Scientist: The target is a glycosyltransferase family 1 protein from Stenotrophomonas.

Target sequence: MNKSLHRPTKVLMITARADHGGGPRHLELLLRDGAGWITPYLACPEDDPYWARFNEITGGRVFRIPHRKFELRQAWRLAMHARREGIHLVHAHGKGAGLYARFVSAIARIPGVHTAHGIHVGEYGRISRKIYGLYENASSLWVEHVIHVSDEEKSQARAIGLWRKRPSTVISNGVVSHTSSEISDMRDRARQKLGVQDGRPIAVTVSRFDYQKNMPEAYAIAKALPDMHFIWIGSGVDSPTLAERAASEGVSNITFLGQVDNPLNYLAAADVYLSTSRWEGLPLAVLEAMSLGIPSVLSDVTGHVELVRKHGVGLLYTLGDVGSATAALLRVAHEKPLQKALSEQALHSQLHKFSSKVVAMETAAIYKKVLKE

Starting minibinder: MFYFFLLFLLFFLFVLAMFLQVFRYAKKFREHRGSDDITDDDIRKAFELSSIHLFGDPDEDDFERYLE

The two are predicted to dock like this:
Amino acid sequence: MNKSLHRPTKVLMITARADHGGGPRHLELLLRDGAGWITPYLACPEDDPYWARFNEITGGRVFRIPHRKFELRQAWRLAMHARREGIHLVHAHGKGAGLYARFVSAIARIPGVHTAHGIHVGEYGRISRKIYGLYENASSLWVEHVIHVSDEEKSQARAIGLWRKRPSTVISNGVVSHTSSEISDMRDRARQKLGVQDGRPIAVTVSRFDYQKNMPEAYAIAKALPDMHFIWIGSGVDSPTLAERAASEGVSNITFLGQVDNPLNYLAAADVYLSTSRWEGLPLAVLEAMSLGIPSVLSDVTGHVELVRKHGVGLLYTLGDVGSATAALLRVAHEKPLQKALSEQALHSQLHKFSSKVVAMETAAIYKKVLKE
Amino acid sequence: MFYFFLLFLLFFLFVLAMFLQVFRYAKKFREHRGSDDITDDDIRKAFELSSIHLFGDPDEDDFERYLE
């Protein structure tokens, strides 16, 4: 085994963002749950909070790149850094990181692995999209393996002709798994901390308050269900408006917690997780609810449909239809056999498909294949 | 050697595609203002936003953030 050589494999992981988000969170979990057989190196911007966390995890092996920008000079400097440190493999996380990684692979002559974390071509004009596709496919010469974070992402890439001639594997994002005793303890602590009144079901949402997450629809749902508690973790452009509206309309069943250090400490109190998103890839907040055995009520958009139909983790409601959402929430909250079945499927799916340890193990297998070990 | 030049050439071609994207966003900013003229500010914002979408990691609400 490679560890027996006392020279762990040096892997350079690149991300163009280190602010709050699913991409940097995925990378954190991968690094923390990765086998001790790699020596991780990071290239990322000096963003809060992950710059500090990545420096902690890697023991200071972090190279600074600009936030959400590509600069040829920095790609050259990163490639020279990779050569000096003896990097064996570069792994890109995201489109911008993929550009850096291809220059690093070409200049330093090391194999590359690419995880796109979404196929983001919707804003391109027709000609720009064709040139992007030509670039991505031609430059995939320096990509030994593509990792897709979902079956849907892989289908989207295939539909527009990306990476057809490269080996690819679907490795879903994952979150930390919990034992039954841990879940019970977390739930008790969360409910005590929230001071919630016994008897009313608790619905939790963890999200940014932006257009994608569609919190105004969540507000309409909460207003229609005064006998449920709604606990919202996060903030964004819609937060002040919705909080002001709740006060002026006398809506008292919504708790706005804002940003919190560890959302799991509050999410564990939930009887149901609610998401009203207009679109999703693979939502990490839903995976975290699943890790706690919490059933979900989710809008009927692509990323949610996959979780419900393939993994049975909750109920779908029609996006834009407050009545269908309230009906689904009442079913999950009050139908005990349904609630139990959904909880058991959520736990099973999370443990066997969406755990951070499974993700780390499968990623390591790809690294070994690329390095011919 | 040939493959390194190929990568650089493809990157340069991709940069040229950025100008088409810049024009597209500059028109959107002008249209949002209800004007006949594209300003220096429209162009500056269009370059920044195009760079994010072609070379960075975009958010779905990036365009809206530049309207403020």
């Amino acid at each position: 085994m490679n560890k027996s050589l006392h020279r762990p494999t040096k892997v350079l992981m690149i991300t163009a963002r280190a602010d709050h988000g699913g991409g940097p969170r995925h990378l954190e979990l991968l690094l923390r749950d990765g086998a001790g057989w790699i020596t991780p190196y990071l290239a990322c911007p000096e963003d809060d909070p992950y710059w500090a966390r990545f420096n902690e995890i890697t023991g200071g092996r972090v190279f600074r790149i600009p936030h959400r920008k590509f600069e040829l000079r920095q790609a050259w400097r990163l490639a020279m850094h990779a050569r000096r440190e003896g990097i064996h493999l570069v792994h890109a996380h995201g489109k911008g990181a993929g550009l850096y990684a291809r220059f690093v692979s070409a200049i330093a002559r090391i194999p590359g692995v690419h995880t796109a974390h979404g196929i983001h071509v919707g804003e391109y004009g027709r000609i720009s999209r064709k040139i992007y596709g030509l670039y991505e496919n031609a430059s995939s010469l320096w990509v030994e393996h593509v990792i897709h974070v979902s079956d849907e992402e892989k289908s989207q890439a295939r539909a527009i002709g990306l990476w057809r001639k490269r080996p690819s594997t679907v490795i879903s994002n994952g979150v930390v798994s919990h034992t039954s005793s841990e879940i019970s303890d977390m739930r008790d602590r969360a409910r005590q901390k929230l001071g919630v009144q016994d008897g009313r079901p608790i619905a939790v949402t963890v999200s940014r308050f932006d257009y994608q997450k569609n919190m105004p629809e969540a507000y309409a749902i909460a207003k229609a269900l005064p006998d449920m508690h709604f606990i919202w973790i996060g903030s964004g452009v819609d937060s002040p408006t919705l909080a002001e509206r709740a006060a002026s309309e006398g809506v008292s069943n919504i708790t706005f917690l804002g940003q919190v250090d560890n959302p799991l400490n509050y999410l564990a109190a939930a009887d149901v997780y609610l998401s009203t998103s207009r679109w999703e890839g693979l939502p990490l907040a839903v995976l975290e609810a699943m890790s706690l055995g919490i059933p979900s009520v989710l809008s009927d958009v692509t990323g949610h449909v996959e979780l419900v139909r393939k993994h049975g983790v909750g109920l779908l409601y029609t996006l834009g239809d407050v009545g269908s959402a309230t009906a689904a929430l009442l079913r999950v909250a009050h139908e005990k056999p349904l609630q139990k079945a959904l909880s058991e499927q959520a736990l099973h799916s999370q443990l066997h498909k969406f755990s951070s340890k499974v993700v780390a193990m499968e990623t390591a297998a790809i690294y070994k294949k690329v390095l011919k070990e | 050697m040939f493959y390194f030049f190929l990568l650089f050439l493809l990157f340069f071609l991709f940069v040229l595609a950025m100008f088409l994207q810049v024009f597209r966003y500059a028109k959107k900013f002008r249209e949002h203002r209800g004007s006949d003229d594209i300003t220096d500010d429209d162009i500056r914002k269009a370059f920044e936003l195009s760079s994010i979408h072609l070379f960075g990691d975009p958010d779905e609400d990036d365009f809206e953030r530049y309207l403020e």

Colleague: Every structure and binding outcome here is computed, and none is measured.

Scientist: Suppose the binder carries p.Leu13Trp/p.Asp62Glu. Does it become a poorer binder?

Colleague: No, it is predicted to be about as good, so the starting design stays the incumbent. In the binder's first helix, Leu13 grazes target Ile131 and Leu134, while tryptophan settles against Ile131 alone. In the third helix, Glu62 keeps the salt bridge that aspartate makes with target Arg68, suggesting that either acid can serve.

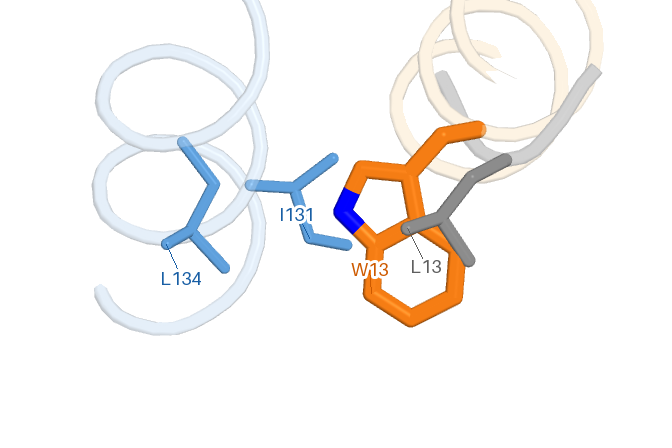
Binder p.Leu13Trp near target Ile131 and Leu134, with the old side chain gray, the new one orange and target residues blue. Only one of the repeated predictions is pictured each time, with dashes for its possible hydrogen bonds; the text follows the consensus of the predictions, so the two can differ.

Scientist: Would swapping in p.Arg65Lys be an upgrade?

Colleague: More of a wash in the predictions, so it isn't kept. Binder Arg65, in the third helix, sits near the like charge of target Arg68. Lysine has no lasting contact with the target, and ending that close approach brings no evident benefit.

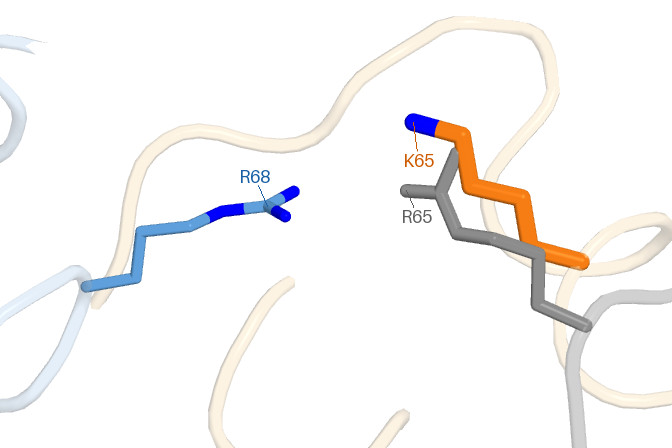
Binder p.Arg65Lys beside target Arg68.

Scientist: What does p.Glu60Asp do to binding?

Colleague: It leaves predicted binding essentially unchanged, and the incumbent stays. Binder Glu60 lies in a loop without a steady target partner. The shorter aspartate hydrogen-bonds to target Trp279, and binder Gly56 gains a backbone hydrogen bond with target Gly96. Such polar contacts may only repay the cost of displacing water.

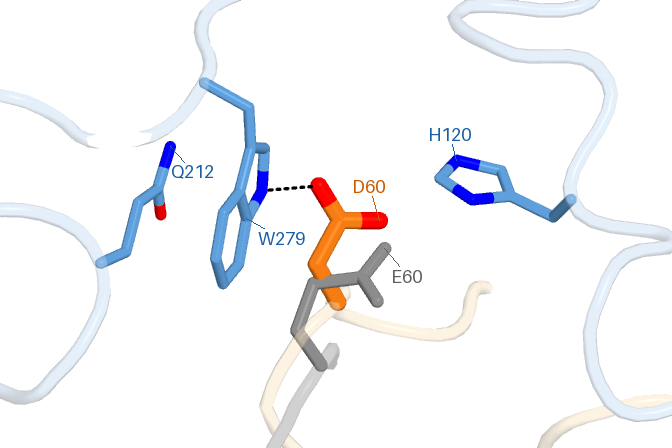
Binder p.Glu60Asp with target His120, Gln212 and Trp279.

Scientist: Does p.Phe11Leu/p.Gln21His outperform the incumbent?

Colleague: No, it is predicted to underperform and is dropped. Both sites are in the binder's first helix. Phe11 nestles among target Phe70, Leu72, Leu99 and Phe103, whereas the smaller leucine reaches only Leu72 and Phe103. Binder Gln21 hydrogen-bonds to the backbone of target Glu123 and Gly125; histidine loses those bonds, though it still rests against target Tyr124. Either loss could matter, and this mutant can't separate them.

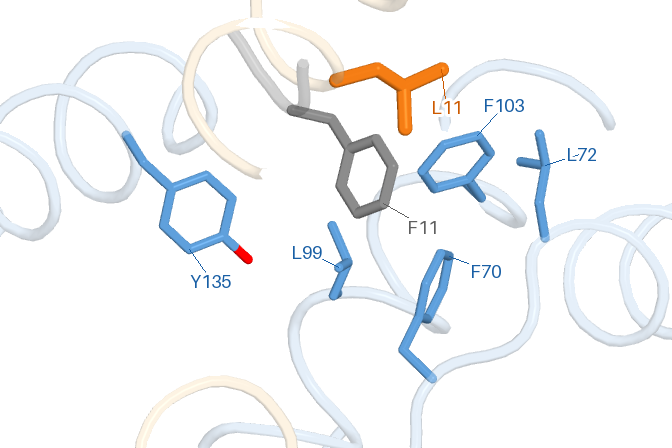
Binder p.Phe11Leu among target Phe70, Leu72, Leu99, Phe103 and Tyr135.

Scientist: Suppose p.Ala17Arg is present. Is the binder poorer for it?

Colleague: Yes, the model rates it poorer, so alanine stays. Binder Ala17, in the first helix, fits against target Ser128 and Ile131, and its backbone hydrogen-bonds to Ser128. Arginine adds contact with target Ile127 but loses that bond. Farther along, binder Tyr3, Phe4 and Leu7 part from target Trp142, Ile107 and Phe103, respectively, as other contacts form. The long side chain probably shifts the helix.

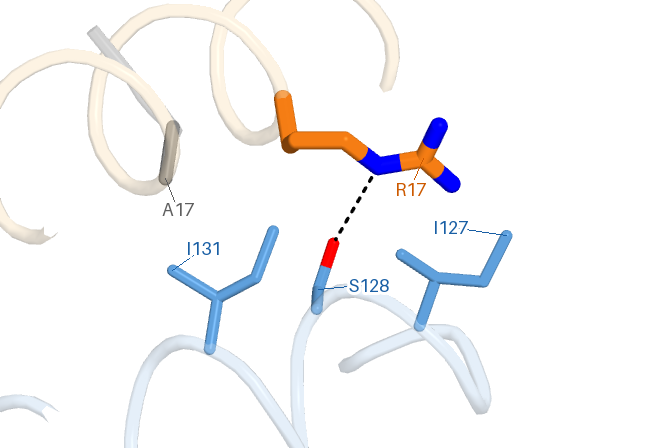
Binder p.Ala17Arg with target Ile127, Ser128 and Ile131.

Scientist: Would p.Leu20Arg be an upgrade?

Colleague: No, a predicted downgrade, and it is set aside. Leucine and arginine both lie against target Ile127 from the first helix, but a charged group is plausibly a poorer partner for that nonpolar side chain. Binder Phe11 also loses touch with target Leu72.

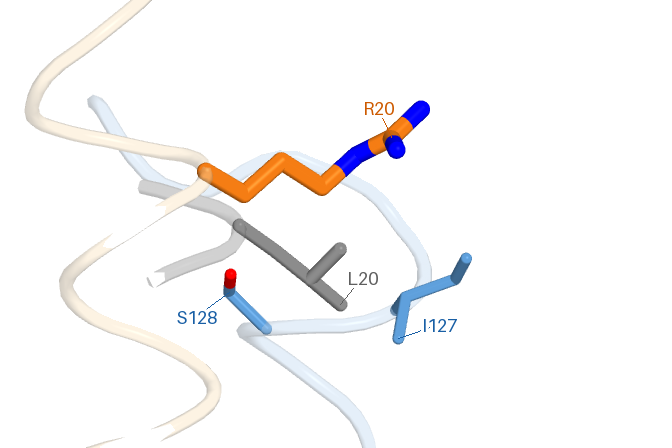
Binder p.Leu20Arg near target Ile127 and Ser128.

Scientist: How does p.Leu7Tyr/p.Asp61Ser affect binding?

Colleague: It impairs modelled binding, so neither mutation is kept. Binder Leu7, in the first helix, contacts target Phe103 and Trp142. Tyrosine retains both and adds a hydrogen bond to the Phe103 backbone. In the third helix, Asp61 has no steady partner, and serine only brushes target Arg208 and Asp210. These contacts don't explain the decline, and either mutation could be responsible.

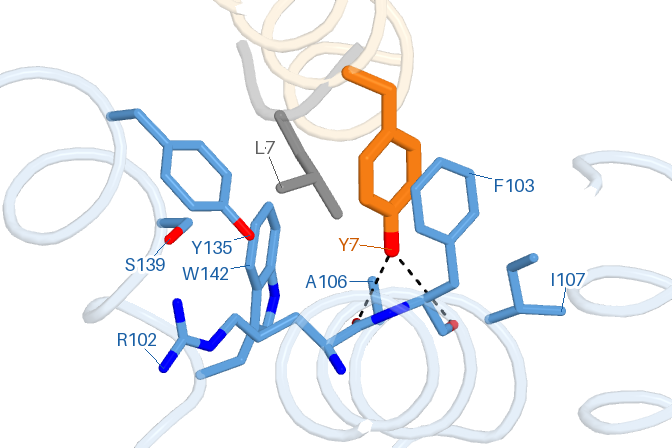
Binder p.Leu7Tyr amid target Arg102, Phe103, Ala106, Ile107, Tyr135, Ser139 and Trp142.

Scientist: Does the p.Leu54Phe mutant beat the incumbent?

Colleague: Yes, it is predicted to do better and becomes the incumbent. Binder position 54, in the second helix, leans on target Tyr124 before and after, and an aromatic ring may offer that tyrosine a broader surface. Elsewhere, binder Phe4 and Phe55 gain contact with target Ala106 and Lys69, respectively, while binder Arg24 loses its hydrogen bond to the backbone of target Glu123.

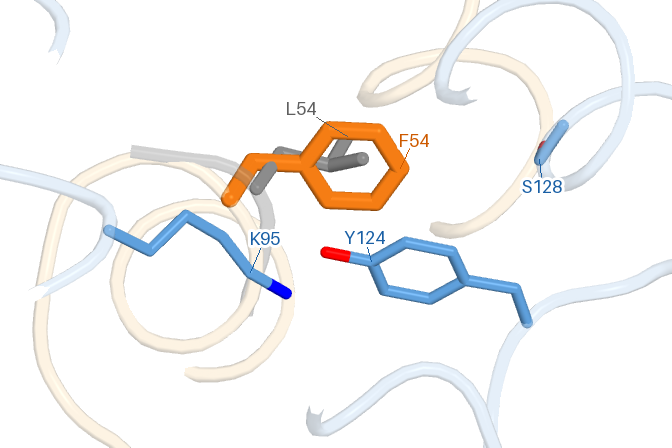
Binder p.Leu54Phe with target Lys95, Tyr124 and Ser128.

Scientist: Suppose p.Phe23Pro is added. Does that make a poorer binder?

Colleague: No, a better one by prediction, and it joins p.Leu54Phe in the incumbent. Neither residue at this first-helix position has a steady target contact. Proline tends to bend helices, so it may reposition its neighbours: binder Phe14 now meets target Lys95, binder Leu16 meets target Ile131, and binder Ala17 meets target Tyr132. However, binder His53 loses its backbone hydrogen bonds to target Lys95 and Tyr124, and its contact with target Glu123. The cause of the gain remains uncertain.

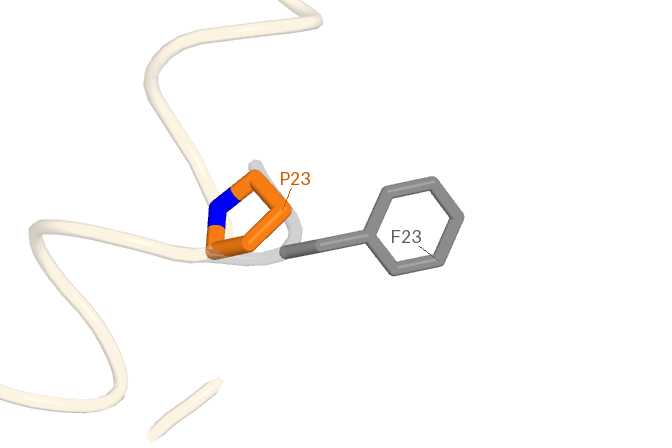
Binder p.Phe23Pro, with no target residue near enough to be shown.

Scientist: Is swapping in p.Phe14Leu/p.Phe63Leu an upgrade?

Colleague: Yes, a computed upgrade, and both mutations enter the incumbent. In the binder's first helix, Phe14 touches target Lys95, Leu99, Tyr132 and Tyr135, while leucine keeps just the tyrosines. In the third helix, Phe63 has no steady partner, and leucine skims target Glu123. Binder His53 regains its backbone hydrogen bonds to target Lys95 and Tyr124, and binder Tyr25 reaches target Glu123. Smaller side chains may let the helices seat better, but neither mutation can be credited alone.

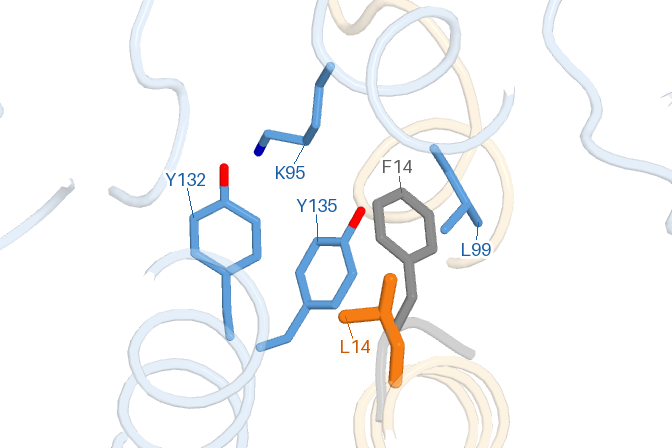
Binder p.Phe14Leu with target Lys95, Leu99, Tyr132 and Tyr135.

Scientist: What does p.Phe8Ala do to binding?

Colleague: Predicted binding stays about the same, and the incumbent keeps phenylalanine. Binder Phe8, in the first helix, rests on target Leu72 and Phe103; alanine makes only a glancing contact with Phe103. The ring seems dispensable, perhaps because binder Phe11 also covers those residues.

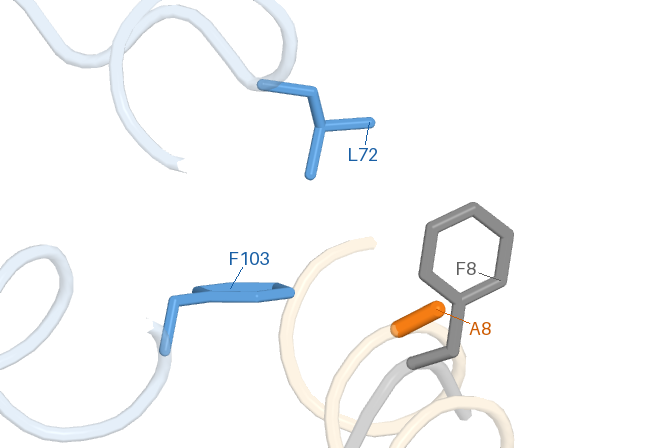
Binder p.Phe8Ala near target Leu72 and Phe103.

Scientist: Does p.Glu60Ala/p.Asp62Ser outperform the incumbent?

Colleague: No, it falls behind in the predictions and is dropped. Binder loop position 60 just grazes target His120 with either side chain. Ser62 gives up the salt bridge between binder Asp62 and target Arg68, and binder Asp57 loses a hydrogen bond to the backbone of target Gly96. Since glutamate at 62 is tolerated in the earlier mutant, losing the charge there is a plausible cause, though the mutation at 60 could contribute.

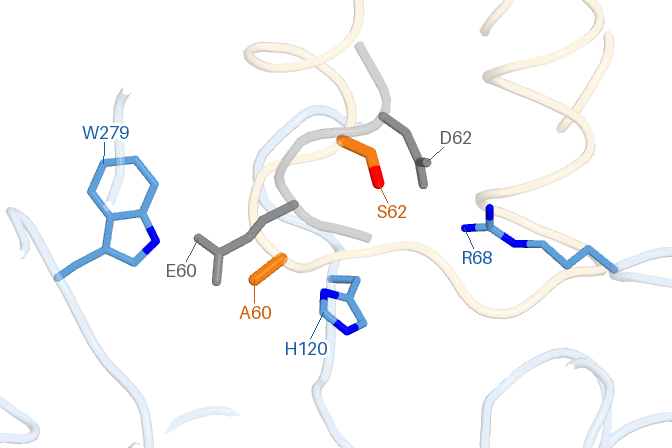
Binder p.Glu60Ala/p.Asp62Ser with target Arg68, His120 and Trp279.

Scientist: Suppose the binder has p.Met18Phe. Is it any poorer?

Colleague: No, it is expected to bind about as well, so methionine stays. Neither side chain engages the target steadily from this spot in the first helix. Binder Asp57 and Asp59 gain salt bridges with target Arg17 and Arg68, respectively. Meanwhile, Asp57 loses hydrogen bonds to the backbone of target Ala16 and Lys95, and binder Leu14 parts from target Tyr132. These shifts may cancel out.

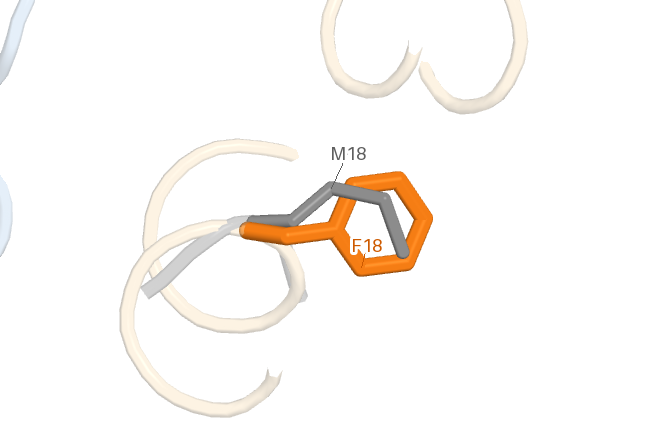
Binder p.Met18Phe, with no target residue within drawing range.

Scientist: Which design comes out best overall?

Colleague: The one carrying p.Phe14Leu/p.Phe23Pro/p.Leu54Phe/p.Phe63Leu. It is predicted to bind far better than the starting design, with a confidently modelled interface.

Final sequence: MFYFFLLFLLFFLLVLAMFLQVPRYAKKFREHRGSDDITDDDIRKAFELSSIHFFGDPDEDDLERYLE

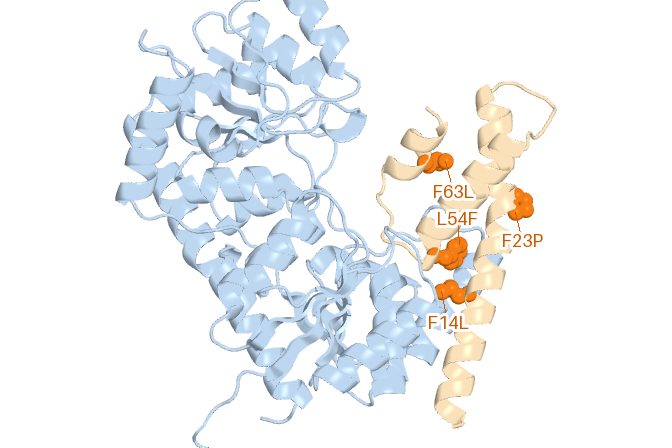
The final complex, with the target pale blue, the binder pale orange and side chains that differ from the start as orange spheres.

Scientist: So what does this target want from a binder?

Colleague: The predictions favor a helix with a nonpolar face. Binder Tyr3, Leu7, Leu10, Phe11 and Leu14 cover the target surface around Phe70, Leu99, Phe103, Tyr135 and Trp142, while bulk at binder position 8 seems optional. They favor small Ala17 against target Ser128, nonpolar Leu20 against target Ile127, and aromatic Phe54 against target Tyr124. Pro23 appears to help indirectly, and Leu14 and Leu63 are supported only as a pair.

Among the binder's polar residues, Gln21 bonds to the target backbone at Glu123 and Gly125, Asp57 does so at Ala16, Lys95 and Gly96, and an acid at 62 pairs with target Arg68. The predictions argue against arginine at binder positions 17 or 20, and against the pairs p.Phe11Leu/p.Gln21His, p.Leu7Tyr/p.Asp61Ser and p.Glu60Ala/p.Asp62Ser. They favor overall fit, which an added hydrogen bond alone doesn't guarantee.